Biochemist: The site on copper resistance protein NlpE from Sutterella poses a mixed problem. Acidic side chains sit among greasy ones and polar amides, so a binder has to answer negative charge while also covering hydrophobic surface. The starting point is a nanobody, and both chains are numbered sequentially.
Target, which may be one domain of the protein: MSFSKVLFAALFSVSLAAGAAETAHKDTGLEGHWSGVLLSQAEEAADAELSLDHYGCYALSVKKDRGIETGFFEVKNGRVLLKNSGGVVNREFEVGKDGKLHLLDAEGKPLVMAAENCCSLYKD
Starting nanobody: EVQLVESGGGLVQAGGSLRLSCAASGRTFSDYTMGWFRQAPGKERTFVARILASDGSTYYADSVKGRFTISRDNAKNTVYLQMNSLKPEDTAIYYCAAVHGNGFLVPADYWGQGTQVTVSS

Computed backbone of the complex, before any changes:
């Protein structure tokens, strides 16, 4: 396979991906503002607000954390993945039949801290 | 599979210092967020410190901020906990923990066996 063919395909794919990124995010029904209780970076339950926009980006504010966590989100197989710009998953949620986003632990199970009313988000 | 082995615990007088090490073997260490937990006698295991896989950002329990420092050396597959200004209430078994990506350590994917730290007054 020639180098020119591989390079052309890569550039063409990058161009389409860039255009697809601008237009490829179809509404998932989850876009909007979400509120609830999640874990801070020091693994403490804290009030949180999550924004999922129509461009596929998220912004997450957790009360005990400094600053705002940002990146992109992906909806796949009933799950929402929050990823940083390098593609590393920061948080994963299950979309519940109750209409909430339930934070998942590392084993893919809902993380529940009942005494702290953690760890889920409801849509505002 | 990842195996975690803690070392560096011991007996120290109040005001002293210890450095704990946690050697990791197995999968790519740099893909794991690392942390330390501790368990005092008769108490539940509690969070001490966390260092993210992606950018090395560090986070601490309030009870140890300013006294403890978590760090990592990806070339040596090792995470450290530098403990300064030790107090008797820091007496506990200290556990190293790992989770893939930037995940939370409750629960962690892997745990070490623990190392005892005893701080005498």
How does the nanobody meet that surface?

Structural biologist: Mostly around E43 of the target. R50 in CDR2 forms a salt bridge with E43 and hydrogen-bonds to both the side chain and the backbone of Q41. Y59, also in CDR2, lies against Q41. In CDR3, F104 covers L39 and E43, while the backbone of L105 hydrogen-bonds to E43. F47, from the framework, rests on A42 and E43. No measured affinity stands behind anything said here: the structures and the outcomes alike are computed predictions.

Biochemist: Start with F104Q, which puts a polar amide in place of an aromatic ring in CDR3.

Structural biologist: The mutant is predicted to bind worse, so the starting design stays. F104 lies over the target's L39 and E43, whereas Q104 can't be placed reliably. A likely reason is the loss of hydrophobic surface against L39.

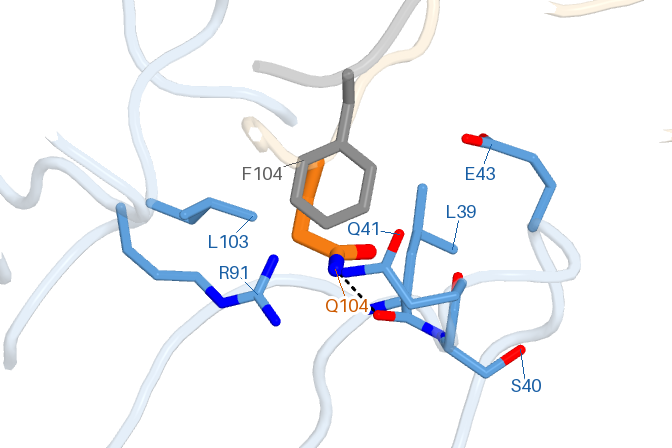
Close-up of F104Q, with the old side chain in gray, the new one in orange and target residues including L39, E43 and R91 in blue. Dashes in these pictures mark polar contacts in a single prediction; the text follows the consensus of the predictions, so the two can differ.

Biochemist: Next is Y59L in CDR2, an aromatic residue changed to a smaller aliphatic one.

Structural biologist: This change is predicted to destabilize the complex badly, and the starting design is kept. The tyrosine rests against Q41 of the target; the leucine has no dependable position there. Leucine lacks both the flat ring and the hydroxyl, which probably suit a polar partner like Q41 better.

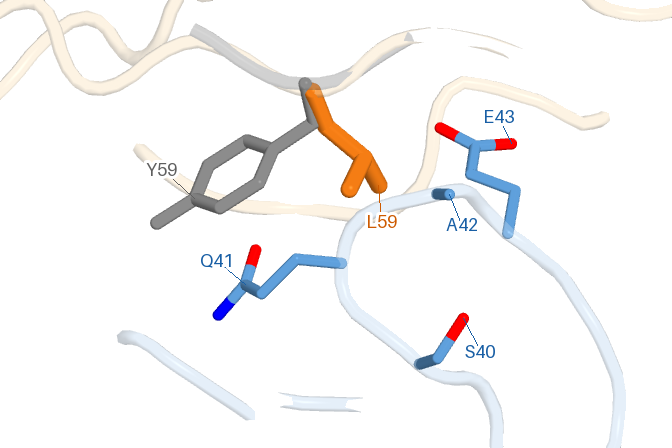
Close-up of Y59L laid onto the earlier design's pose, with target residues Q41, A42 and E43.

Biochemist: What about D109K, near the end of CDR3? It reverses a charge.

Structural biologist: Predicted binding is stronger, and D109K becomes the best design so far. D109 has no steady contact with the target, and K109 only grazes E107. The gain may come less from a new contact than from removing a negative charge near an acidic stretch that includes D105 and E107.

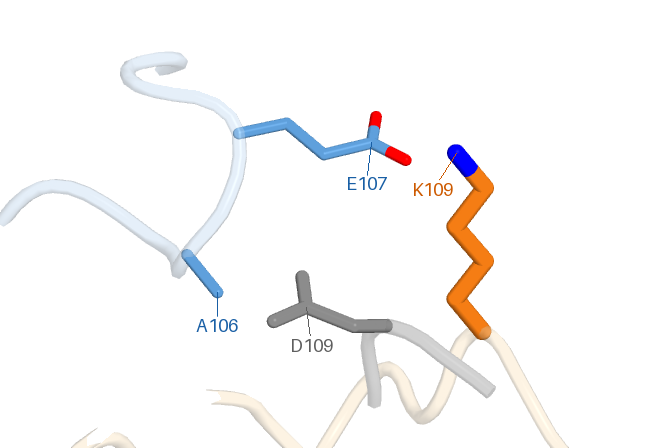
Close-up of D109K, with target residues A106 and E107.

Biochemist: Now F104Q again, this time alongside K109.

Structural biologist: The mutant is predicted to bind far worse, so F104 stays. In this background the phenylalanine covers L39, E43 and R91 of the target, but the glutamine keeps only L39. R50 also loses its packing against E43. Again, the smaller, polar side chain seems to cover too little.

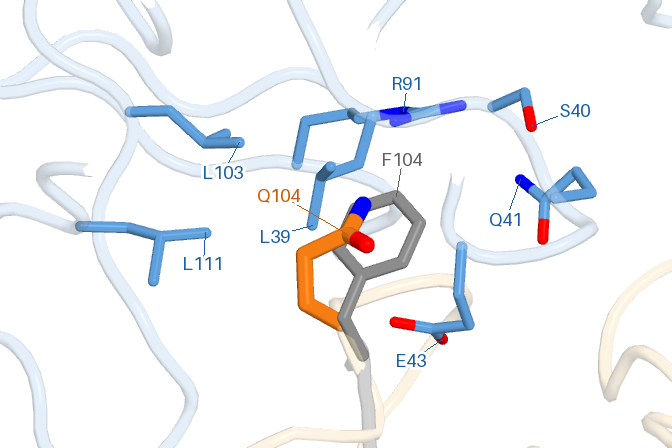
Close-up of F104Q in the D109K background, with target residues including L39, E43 and R91.

Biochemist: P107G swaps the most rigid residue in CDR3 for the most flexible.

Structural biologist: It is predicted to stabilize the complex by a large margin, and it is carried forward with K109. Residue 107 itself changes little, since proline and glycine both make only slight contact with the target's D105. What changes is next door: K109 now settles against E107. Perhaps the freer backbone lets the loop fit better.

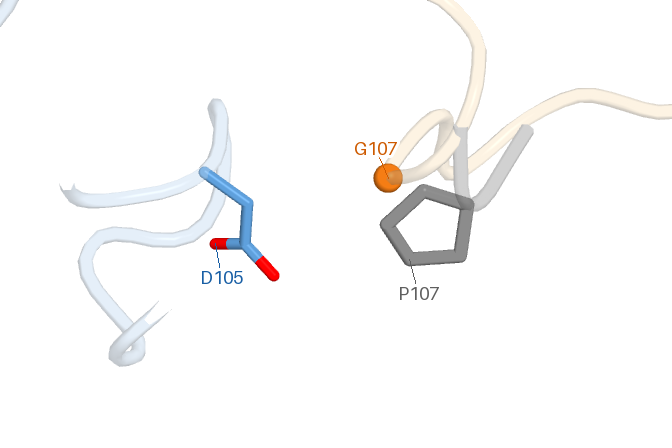
Close-up of P107G, with target residue D105.

Biochemist: L105E places an acid in the middle of CDR3.

Structural biologist: Predicted binding is much weaker, and the best design so far is unchanged. The whole pose shifts. L105's backbone hydrogen bond to E43 disappears, and E105 merely brushes A106. Elsewhere, S54 and N102 let go of V88, and N102 loses its hydrogen bond to N90. Other contacts form, including Y59 on A42, without rescuing the prediction. A new negative charge is probably unwelcome on so acidic a surface.

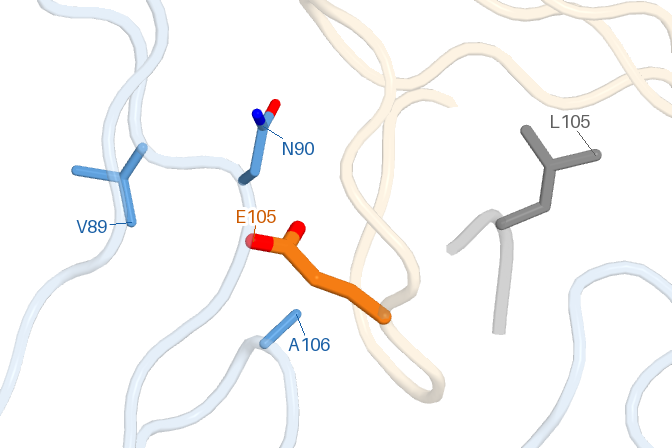
Close-up of L105E, with the old binder laid onto the new pose and target residues V89, N90 and A106.

Biochemist: Then a double mutant, N102L/F104N, which exchanges polar and greasy character at two CDR3 positions.

Structural biologist: This one is predicted to bind far worse and isn't adopted. N102 had rested on V88 and hydrogen-bonded to N90; L102 lies against E69 and N90 instead. N104 keeps L39 and gains a hydrogen bond to the backbone of S40, but gives up E43 and R91. R50 also loses its packing on E43 and its bond to the Q41 backbone. Leucine can't replace asparagine's side-chain hydrogen bond, though the two changes can't be judged separately.

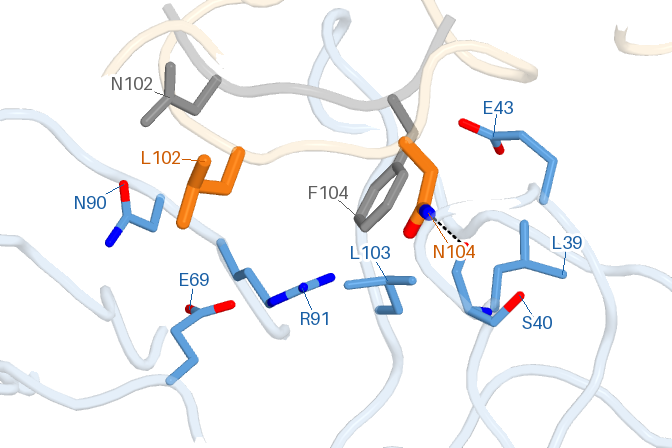
Close-up of N102L/F104N, with target residues including L39, S40, E69 and N90.

Biochemist: R50S removes a long, positive side chain from CDR2.

Structural biologist: The change is predicted to destabilize the complex, so R50 remains. The arginine's salt bridge with E43 and its hydrogen bonds to Q41 all vanish, leaving S50 in slight contact with Q41. Serine is short and uncharged, so it has no way to answer E43's negative charge.

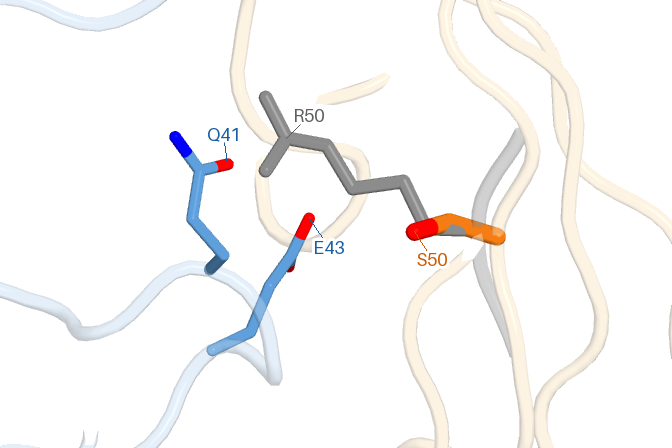
Close-up of R50S, with target residues Q41 and E43.

Biochemist: R50K/Y59L keeps the positive charge at 50 but changes the aromatic residue at 59.

Structural biologist: Predicted binding is far weaker, and neither change is kept. K50 retains the salt bridge with E43 and the hydrogen bond to Q41's backbone, but not the one to its side chain. L59 still lies against Q41, while S54 and N102 lose V88. Y59L alone was also predicted to be much worse in the starting design, so it may account for much of this. How well lysine does at 50 stays open.

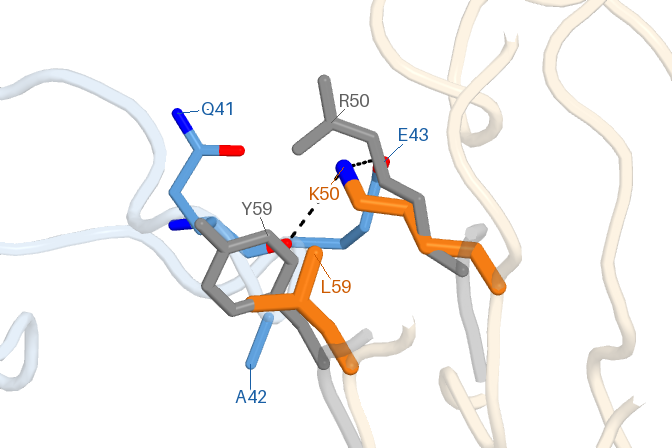
Close-up of R50K/Y59L, with target residues Q41, A42 and E43.

Biochemist: S54N is a modest enlargement in CDR2, still polar.

Structural biologist: It is predicted to bind worse, and S54 stays. Serine and asparagine both pack against the target's V88, so the contacts don't explain the drop.

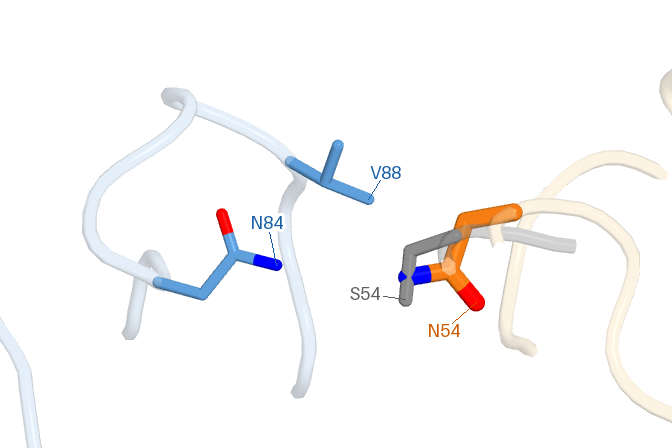
Close-up of S54N, with target residues N84 and V88.

Biochemist: F104Q returns, now joined to K109N and with G107 in the loop.

Structural biologist: F104Q/K109N is predicted to bind better, and the pair becomes the best design so far. Q104 rests on L39 and E43, giving up only R91. N109 reaches A106 as well as E107. Around them, N102 pairs backbone to backbone with V89 and packs on N90, and V106 reaches E43. F104Q alone was predicted to be worse in two earlier backgrounds, so its effect seems to depend on its neighbours. Whether G107, N109 or both make the difference isn't isolated.

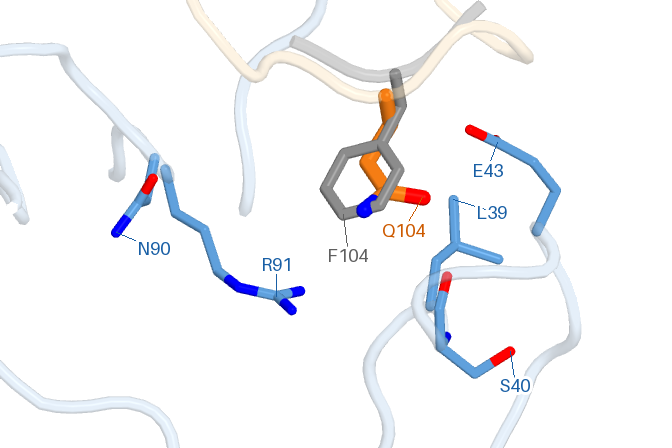
Close-up of F104Q from the F104Q/K109N mutant, with target residues including L39, E43, N90 and R91.

Biochemist: Y59A/G107L trims one side chain and adds another.

Structural biologist: The double mutant is predicted to be much worse, leaving the best design so far in place. Y59's contact with Q41 goes, as does the backbone pairing between G107 and A106 of the target. Neither new side chain is placed with confidence. Both losses fit the result, but this mutant can't apportion them.

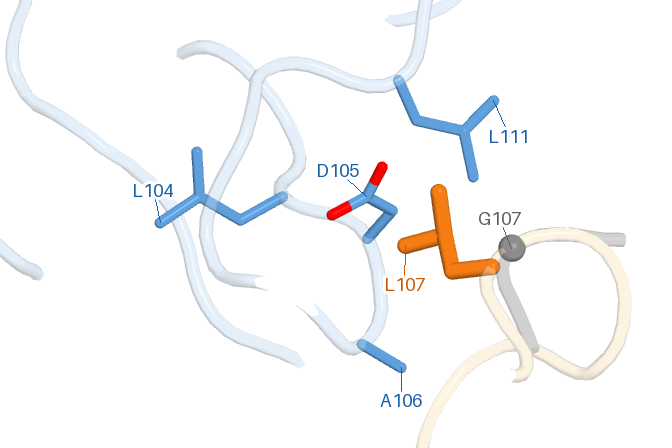
Close-up of G107L laid onto the earlier design's pose, with target residues D105, A106 and L111.

Biochemist: G107Y tests a large side chain at that position by itself.

Structural biologist: Predicted binding is far weaker, so G107 is retained. Y107 does find L111, but the backbone pairing with A106 is lost. So are R50's hydrogen bonds to Q41 and V106's packing on E43. Bulk at 107 probably disturbs the loop more than the new contact repays.

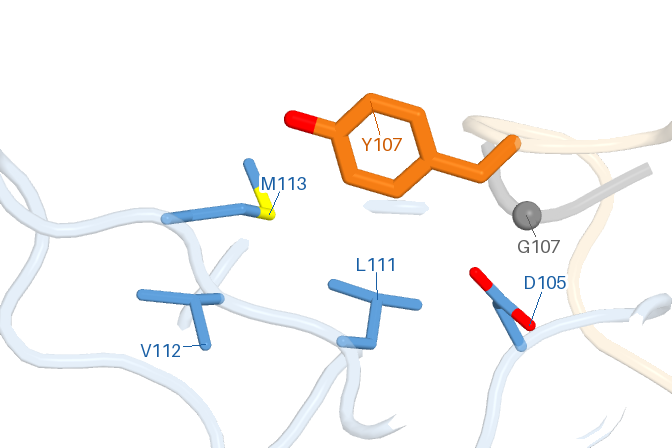
Close-up of G107Y, with target residues D105, L111, V112 and M113.

Biochemist: S54K brings a positive charge into CDR2.

Structural biologist: It is predicted to bind about as well as the best design so far, which therefore stands. K54 makes less contact with V88 than serine does, and R50 loses its hydrogen bonds to Q41. Those losses would suggest a weaker complex, so the contacts don't account for the even result.

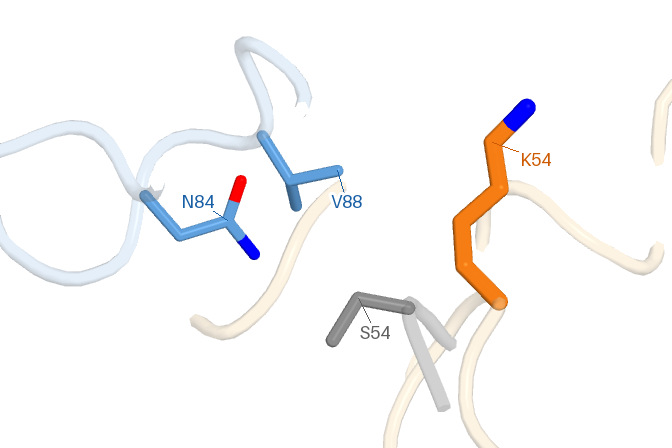
Close-up of S54K, with target residues N84 and V88.

Biochemist: L52I/V106N pairs a conservative swap in CDR2 with a polar one in CDR3.

Structural biologist: The prediction is essentially level, and neither change is carried forward. I52 touches Q41 as lightly as L52 does. At 106, the backbone hydrogen bond to E43 survives. N106 adds a side-chain hydrogen bond to E43 and packs on L39 and M113, where V106 packs on E43 and L111. One set of contacts seems to replace another of similar worth.

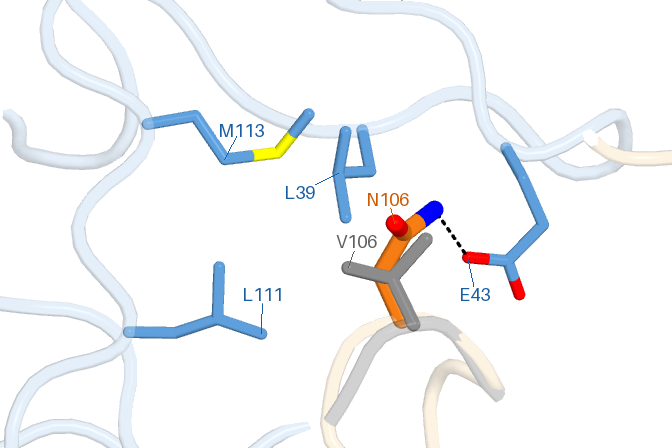
Close-up of V106N, with target residues L39, E43, L111 and M113.

Biochemist: Last, Y59G strips the side chain from 59 altogether.

Structural biologist: The mutant is predicted to bind far worse, and Y59 stays. G59 hardly meets Q41, and R50 loses its hydrogen bond to Q41's side chain. Q104 drops E43, though it gains a hydrogen bond to N90's backbone. With no side chain at 59, there is little left to cover Q41.

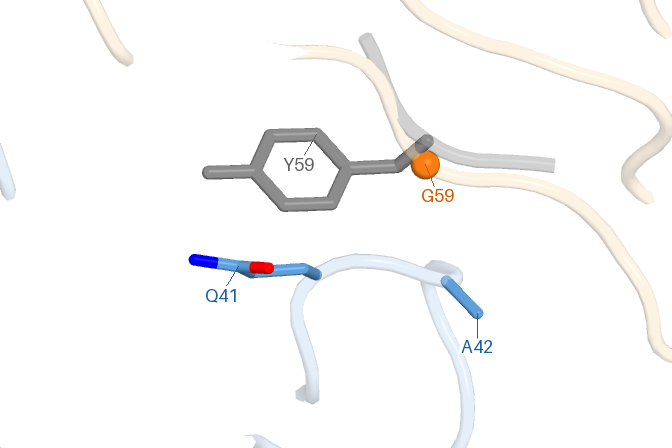
Close-up of Y59G, with target residues Q41 and A42.

Biochemist: So which sequence is the overall best?

Structural biologist: The one carrying F104Q/P107G/D109N relative to the start, predicted to bind far better than the starting nanobody.
Final nanobody: EVQLVESGGGLVQAGGSLRLSCAASGRTFSDYTMGWFRQAPGKERTFVARILASDGSTYYADSVKGRFTISRDNAKNTVYLQMNSLKPEDTAIYYCAAVHGNGQLVGANYWGQGTQVTVSS

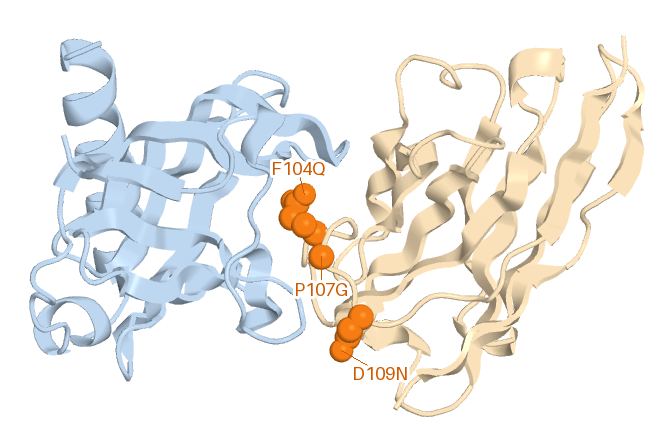
The whole final complex, with the target in pale blue, the binder in pale orange and the side chains that differ from the start as orange spheres.

Biochemist: What does this target want from a binder?

Structural biologist: The predictions favor a long, positive side chain at 50, where arginine answers E43 and hydrogen-bonds to Q41; serine is too short, and lysine was tried only with Y59L. They favor tyrosine at 59 against Q41, since leucine and glycine each do much worse alone. At 107 they favor glycine, whose backbone pairs with A106, over proline or a bulky side chain.

Near D105 and E107, avoid acids: replacing D109 with lysine helps, and asparagine also serves, though it arrived together with F104Q. L105E likewise argues against an acid in mid-loop, where the backbones of 105 and 106 hydrogen-bond to E43. Position 104 should cover L39 and E43, but phenylalanine or glutamine may suit depending on the rest of the loop. Asparagine at 102 reaches V88 and N90 and looks worth keeping, though its replacement was never tested alone. Serine at 54 is adequate against V88, with lysine about equal and asparagine worse. One untested concern remains: the binder's D62 sits close to E44, and two negative charges side by side are rarely helpful.